The target is an FMN-binding domain-containing protein from Marinifilaceae.

Target sequence: MKRLRDIIRIVTILVLISGTFATKASDFPKSIQKKIDKEIQKTFTFEDLTMDEIDNLNLDSFNCEGVRDLRLSALKVSNKLIGFACFASSKGKNDFFDYMIVFNEKIEIQKVVVLIYRSSYGGEIMAKSWLNQFEGKVRGEEMEFGKDIDGISGATISAPSMAKGVKSISLLLSELKAKGKI

Starting minibinder sequence: MSEILDRLRKQVDDAEDVPDLRDAWVAIKEKFGLTEEDADQVFGGVAEMDEDEQVKVIRGRLREQLDRVEAENQ

Structure prediction before any mutation:
Amino acid sequence: MKRLRDIIRIVTILVLISGTFATKASDFPKSIQKKIDKEIQKTFTFEDLTMDEIDNLNLDSFNCEGVRDLRLSALKVSNKLIGFACFASSKGKNDFFDYMIVFNEKIEIQKVVVLIYRSSYGGEIMAKSWLNQFEGKVRGEEMEFGKDIDGISGATISAPSMAKGVKSISLLLSELKAKGKI
Amino acid sequence: MSEILDRLRKQVDDAEDVPDLRDAWVAIKEKFGLTEEDADQVFGGVAEMDEDEQVKVIRGRLREQLDRVEAENQ
């Protein structure tokens, strides 16, 4: 009885730890899901918007530089495709951070937002005016850090890392769209 | 100086979300040379709050930073 209870507690702890270590976009915390929903609503302003995960692609096999946990969802209104929400992680100085890119149906960037930042340093990439530099861009074009995307003070590691991630994702999704895969 | 502080206060007051407040922080930090310790005073301990509560708390802390800067720099 006592030893079985201890085993059950250990298994329960390991399951919880595994859940928290699996920072994939499939199971966001409630507060982050509210942020996701709010940001998408600001972007498209439709009342009946739905988000359906696109899981028939092996997105991790495409090897976007510095990106992990890449996930894609279709955004629809009354079953009409209006865009995509892409979720990804990139590495800052010491920790990964999680972000969302909202695309229209032509894979033009509508919004970029940082969802989870795990350090008090380098968080300047969360600033709207810095993130707005990606808006309106397509096919990974005009997104080269230090040329097209300005840095931001305090984010010497996270800013170039995010810019590479956003550029690579934009290129990948544009290629998938052109091939009819999305 | 008063015109710059008025503009920054309006930016803080008009902010609708955390990314807007991060914009305001960057503008204040760069204008007045604030530090990473000052960043912790603004953003420390808010990560577990709901976003609406984060906005309220961060806005208040940014207003305090502007008050301090005004008192220290004319």

All structures and binding outcomes described here were computed rather than measured.

## Round 1: R22F

The first substitution replaced R22, in the binder's second helix, with phenylalanine. The arginine had no contacts to assess, because the starting design could not be placed reliably on the target. The result was a large predicted gain, and this variant became the parent, the design on which further substitutions were made. In the now well-defined complex, F22 lay against target G123, E124, M126 and A127. A flat, nonpolar ring probably covered this patch of backbone and mostly uncharged side chains better than a flexible, charged arginine could.

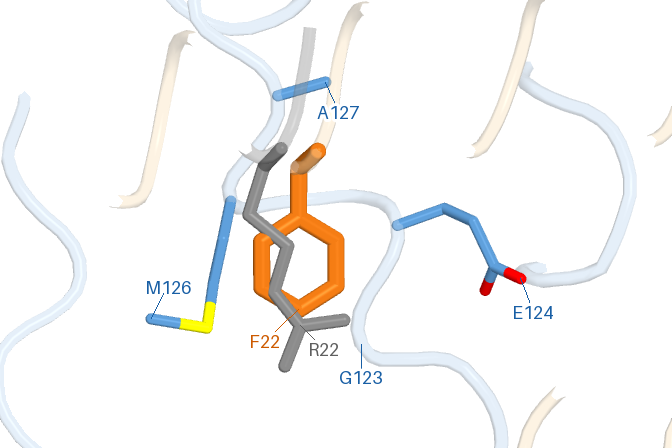
R22F, with the old side chain in gray, the new one in orange, and target G123, E124, M126 and A127 in blue. Each close-up shows one of several predicted models, with close polar atoms joined by dashes; the text goes by what most predictions agree on, which may be fewer bonds.

## Round 2: D23I

Binder D23, next along helix 2, was changed to isoleucine. The aspartate had rested against target A127, K128 and S129, hydrogen bonding to the backbone of K128 and S129 and to the S129 side chain. The variant ranked far worse, and D23 was kept. No dependable binding mode remained, probably because a hydrocarbon side chain could accept none of those hydrogen bonds.

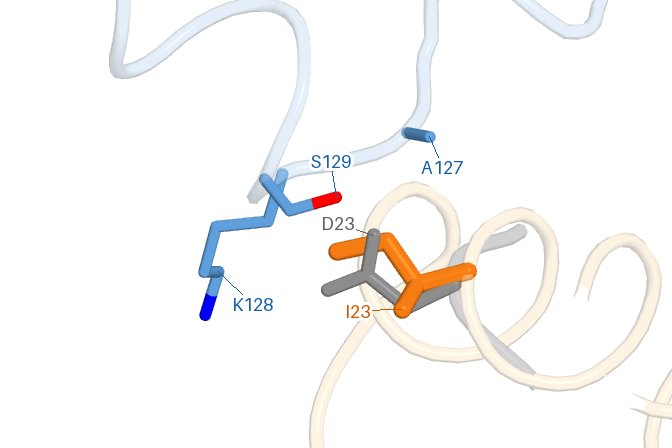
D23I, superimposed on the parent's pose, with target A127, K128 and S129.

## Round 3: F22N

Asparagine was tried in place of binder F22, whose ring covered target G123, E124, M126 and A127. Predicted binding was far weaker, so the phenylalanine stayed. The binder's position became uncertain again, suggesting that removing arginine's charge had not been enough and that the ring itself contributed.

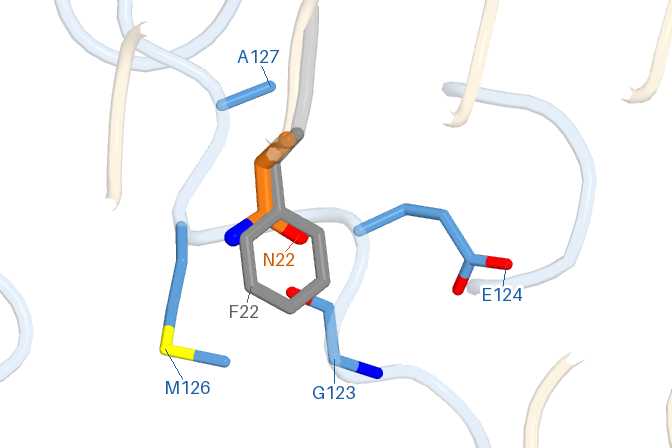
F22N beside target G123, E124, M126 and A127.

## Round 4: K29Q

Farther along binder helix 2, K29 became glutamine. The lysine had formed a salt bridge with target E124 and had touched target S153, hydrogen bonding to its backbone. The substitution was predicted to be strongly deleterious and was dropped. The variant had no well-defined placement. Shorter and neutral, glutamine could not pair charges with E124 and may also have fallen short of the S153 loop.

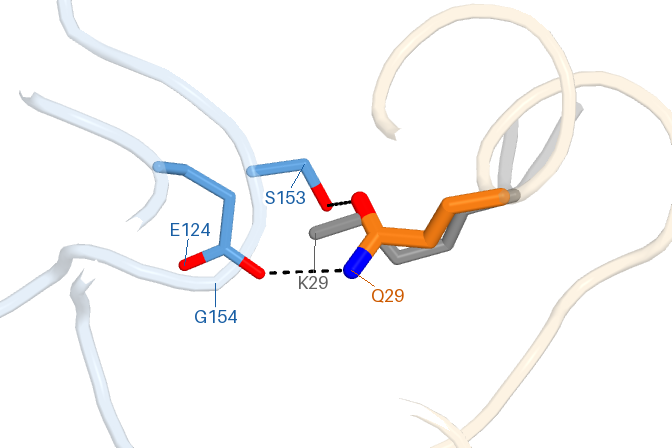
K29Q with target E124, S153 and G154.

## Round 5: E51Q

E51, in binder helix 4, was replaced by glutamine. Its surroundings had been mixed, with a salt bridge to target K38 but the like charge of target E39 nearby. A large predicted loss followed, leaving the parent unchanged. Q51 leaned on target K35 without the salt bridge, and elsewhere binder W25 lost its packing against target E124. Attraction to this lysine-rich target helix apparently mattered more than relief from E39.

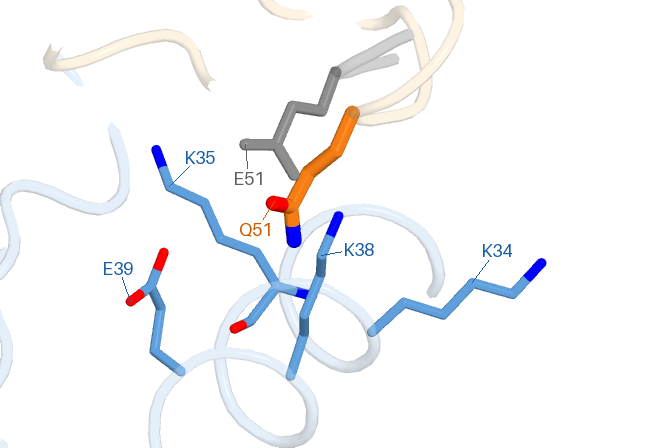
E51Q near target K34, K35, K38 and E39.

## Round 6: V26W

Tryptophan replaced V26, a binder helix 2 residue that sat against target E124 and I152. This design ranked far worse and was set aside. It no longer settled into a credible complex. The likeliest explanation was crowding, since a space that suited valine may have had no room for an indole.

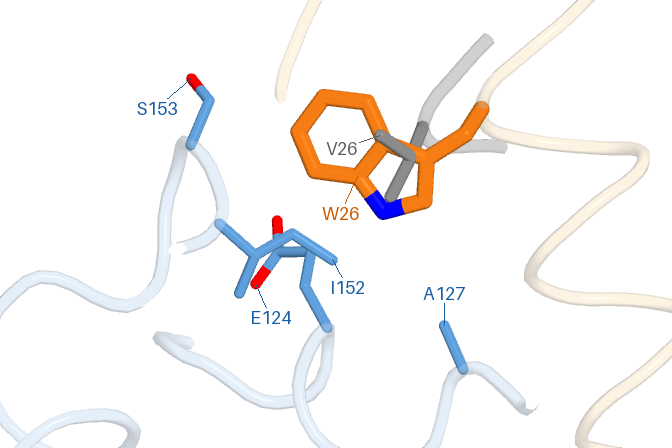
V26W among target E124, A127, I152 and S153.

## Round 7: P19E

Near the start of binder helix 2, P19 was changed to glutamate. The proline had touched target K128, and their backbones had shared a hydrogen bond. Predicted binding was stronger, and P19E joined R22F in the parent.

E19 retained the K128 interactions, reached target V113 and formed a salt bridge with target K35. Binder E51 also came against K35, while binder F22 lost contact with target E124. Both E19 and binder D17 now lay near the negative charge of target E39, but the added salt bridge and packing plausibly outweighed that repulsion.

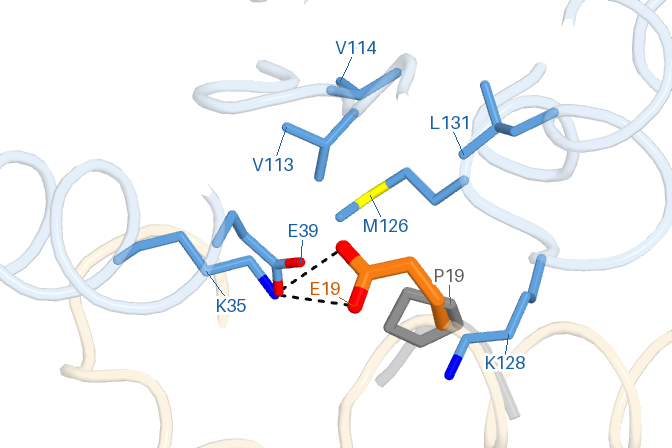
P19E with target residues including K35, E39, V113 and K128.

## Round 8: F22Y

Tyrosine added a hydroxyl to the ring of binder F22, which in the new parent contacted target G123, M126 and A127. The substitution was predicted to be neutral and was not carried forward. Y22 covered the same residues and made no new hydrogen bond to the target, so the ring seemed to do the work while the hydroxyl was merely tolerated.

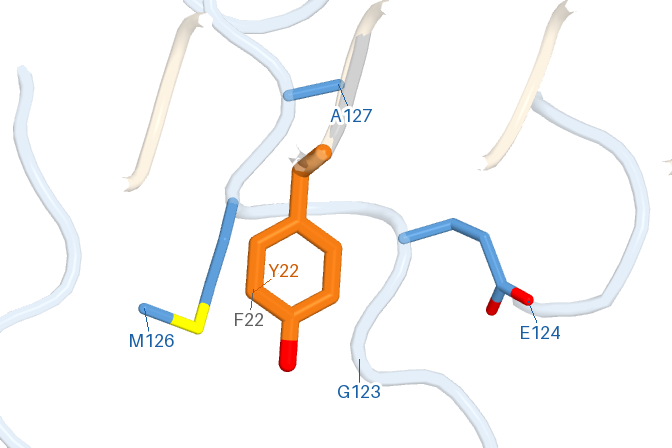
F22Y against target G123, E124, M126 and A127.

## Round 9: E19D

Binder E19 was shortened to aspartate. The glutamate had paired with target K35, touched V113 and K128, and lain near E39. The variant ranked far worse, so E19 remained. Although the charge was unchanged, the complex could no longer be modelled with confidence. Simply missing K35 would not explain this, because proline had supported a defined complex without that salt bridge. The shorter side chain may instead have held its charge in an unfavorable spot.

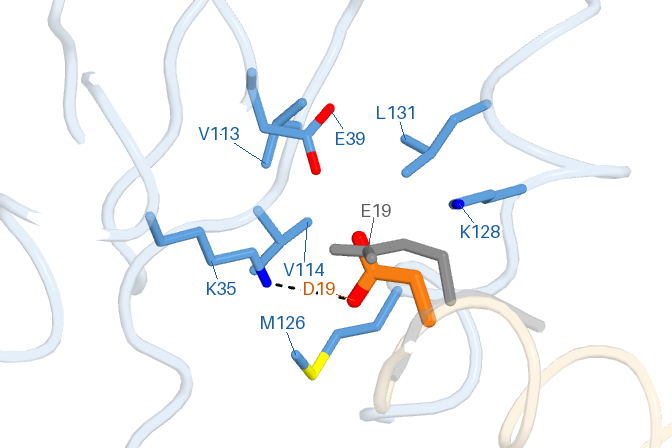
E19D with nearby target residues, including K35, E39, V113 and K128.

## Round 10: D23N

Asparagine was substituted for binder D23, the hydrogen-bond partner of target K128 and S129. The predicted loss was large, and the aspartate was retained. As with isoleucine, no reliable arrangement emerged, even though the side chain's shape was nearly preserved. This pointed to a need for the carboxylate, which can accept hydrogen bonds through both oxygens and is well suited to exposed backbone NH groups at the start of a helix.

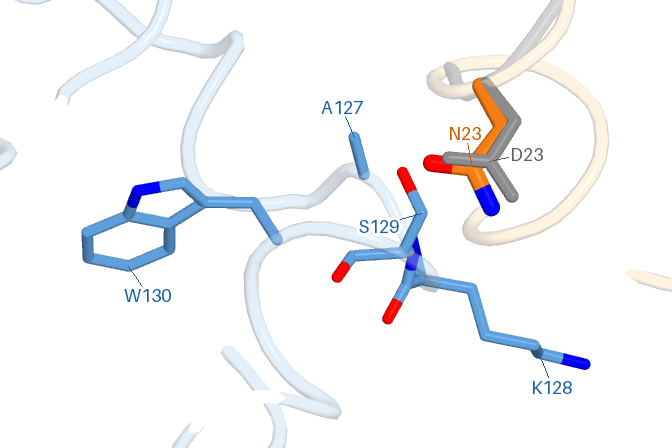
D23N, overlaid on the parent's pose, with target A127, K128, S129 and W130.

## Round 11: F22I

Isoleucine took the place of binder F22 over target G123, M126 and A127. Predicted binding was much weaker, and the parent stood. I22 touched target E124, M126 and A127, but not G123. Other binder residues were affected too: E19 left target V113, D23 lost its hydrogen bond to the target K128 backbone, and W25 lost one to target E124. A β-branched side chain probably seated the helix differently from a flat ring.

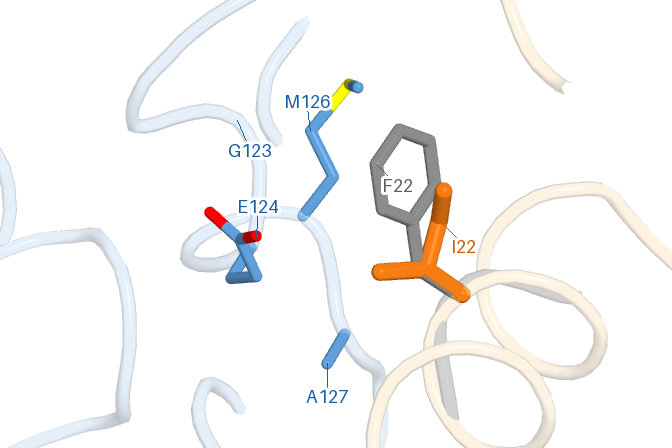
F22I alongside target G123, E124, M126 and A127.

## Round 12: E19I

This round put isoleucine at binder position 19, where glutamate had combined a salt bridge to target K35 with packing against V113 and K128. The change was predicted to be strongly deleterious and was discarded. The binder's placement became unreliable. Besides giving up the charge pair, isoleucine may have put too much bulk beside the backbone hydrogen bond to K128.

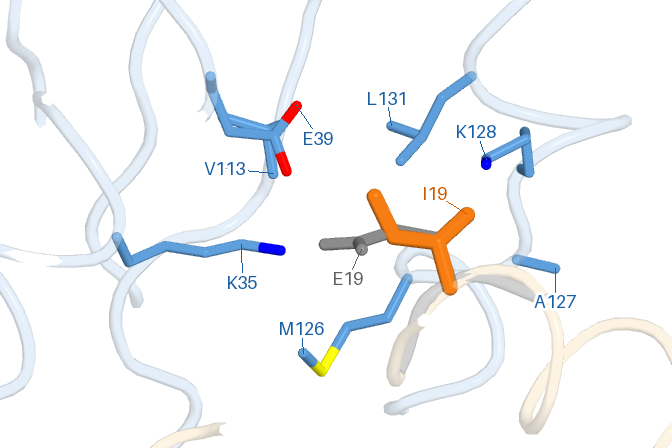
E19I, superimposed on the parent's pose, with target residues including K35, E39, V113 and K128.

## Round 13: D17W

D17, in the binder loop before helix 2, was replaced by tryptophan. Although close to target E39, the aspartate had formed salt bridges with target K42 and K128. The design ranked far worse, and D17 stayed. No convincing complex was predicted. The acid had probably helped tie the binder to separate target helices, a role that a bulky, neutral ring could not fill.

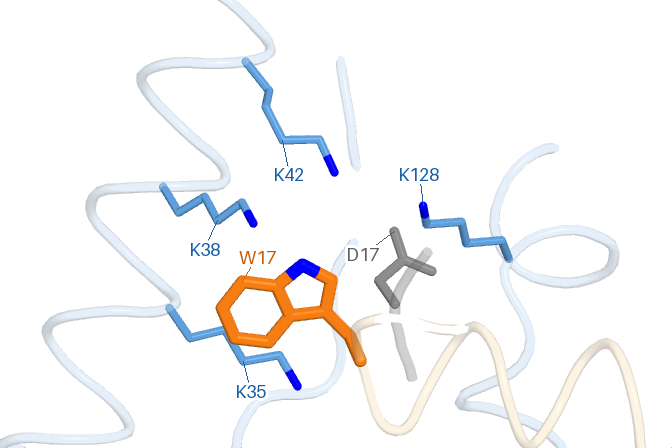
D17W near target K35, K38, K42 and K128.

## Round 14: F22L

Binder F22, still lying on target G123, M126 and A127, was changed to leucine. This brought a large predicted loss, and phenylalanine was kept. The variant lacked a trustworthy docking position. Leucine is hydrophobic without being β-branched, so branching alone could not account for the aliphatic results. The common requirement appeared to be an aromatic face.

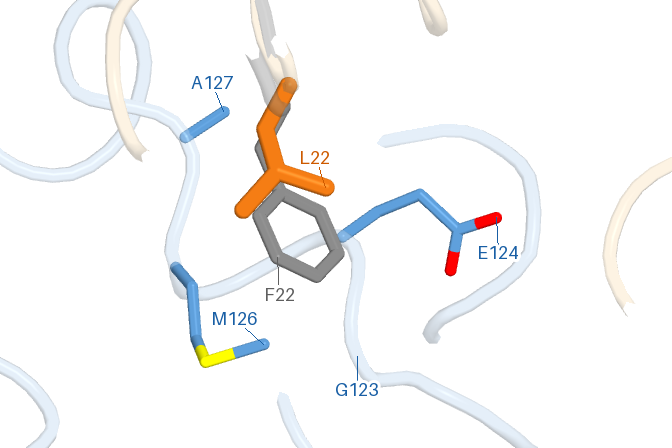
F22L with target G123, E124, M126 and A127.

## Round 15: V26P

Proline was introduced at binder position 26, where valine contacted target E124 and I152. Predicted binding was far weaker, so V26 was retained. P26 still touched I152 but not E124. The hydrogen bonds from binder W25 to target E124 and from binder K29 to the target S153 backbone also disappeared. Lacking a backbone NH, proline probably distorted the middle of helix 2 and displaced its neighbors.

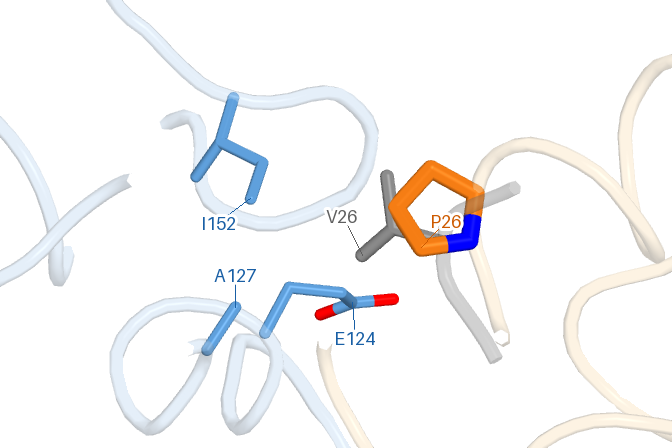
V26P beside target E124, A127 and I152.

## Round 16: E19N

Asparagine replaced binder E19, which had bridged to target K35 and rested against V113 and K128. The variant ranked worse and was not adopted, though the loss was smaller than with aspartate or isoleucine.

N19 hydrogen bonded to target K35 and to the backbone of target V114 and M126, and still touched K128. The binder shifted, so that its E16 paired with target K38, its V18 met M126 and its F22 regained E124. In exchange, binder D17 lost its salt bridge to target K42, and binder D23 and E36 lost their packing against target S129 and Y121, respectively. A neutral amide seemed easier to accommodate than aspartate's charge, but the new contacts apparently did not repay those surrendered.

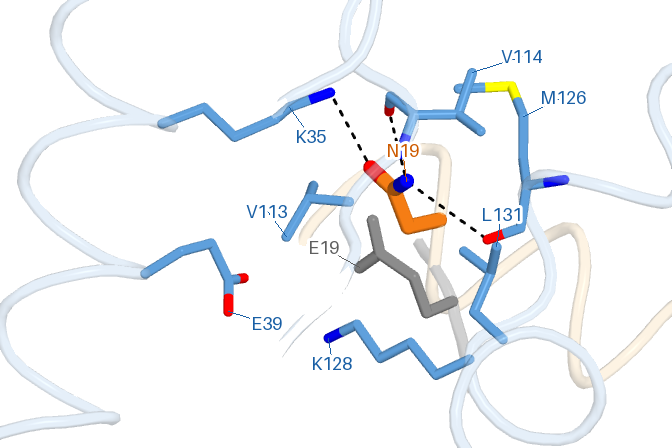
E19N with target residues including K35, V114, M126 and K128.

## Round 17: F43Y

F43, in binder helix 3, had made no consistent contact with the target and was changed to tyrosine. The substitution was predicted to be beneficial and was kept. Y43 lay against target S120 and G123 and hydrogen bonded to their backbones. Binder D40 also gained packing against target S120, as did binder K29 against target E124. Unlike at position 22, the added hydroxyl found partners, which probably held the ring against the target.

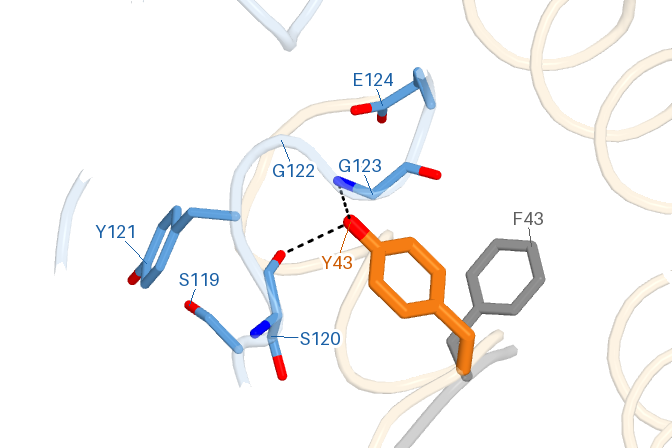
F43Y beside the target segment from S119 to E124.

## The final design

The best design overall carried P19E, R22F and F43Y. It ranked far better than the start and had a confidently predicted interface.

Final sequence: MSEILDRLRKQVDDAEDVEDLFDAWVAIKEKFGLTEEDADQVYGGVAEMDEDEQVKVIRGRLREQLDRVEAENQ

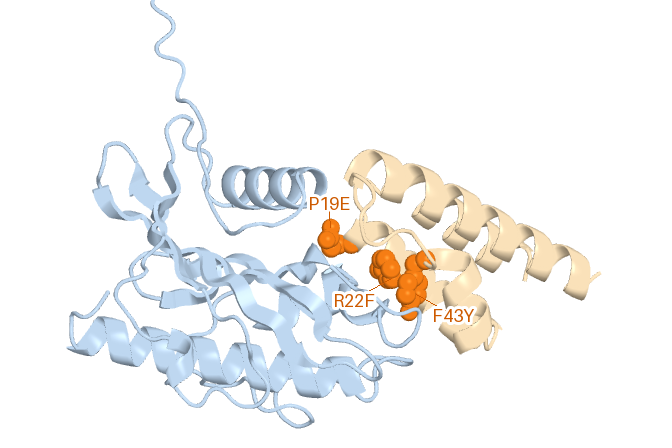
The whole final complex, with the target in pale blue, the binder in pale orange, and the side chains from P19E, R22F and F43Y as orange spheres.

## What the target wants from a binder

The predictions favored an interface built around binder helix 2. Position 22 needed an aromatic ring over target G123, M126 and A127, with phenylalanine and tyrosine about equal. Position 23 needed aspartate to hydrogen bond with target K128 and S129. A compact valine at 26 suited target E124 and I152, and lysine at 29 linked target E124 to the S153 backbone.

Around this core, the models favored acidic binder residues facing the target's lysines: D17 toward K42 and K128, E19 toward K35, and E51 toward K35 and K38, despite the nearby target E39. On helix 3, they preferred tyrosine at 43 to engage the backbone of target S120 and G123. Binder D20, W25, E30, E36, D40, E48 and D50 also made contacts but were never varied, so their preferences remained untested.

The predictions argued against aliphatic or nonaromatic polar residues at 22, tryptophan or proline at 26, and removal of the charges at 17, 23, 29 or 51. Chemical similarity was no safeguard, since E19D, D23N and E51Q each brought a large predicted loss.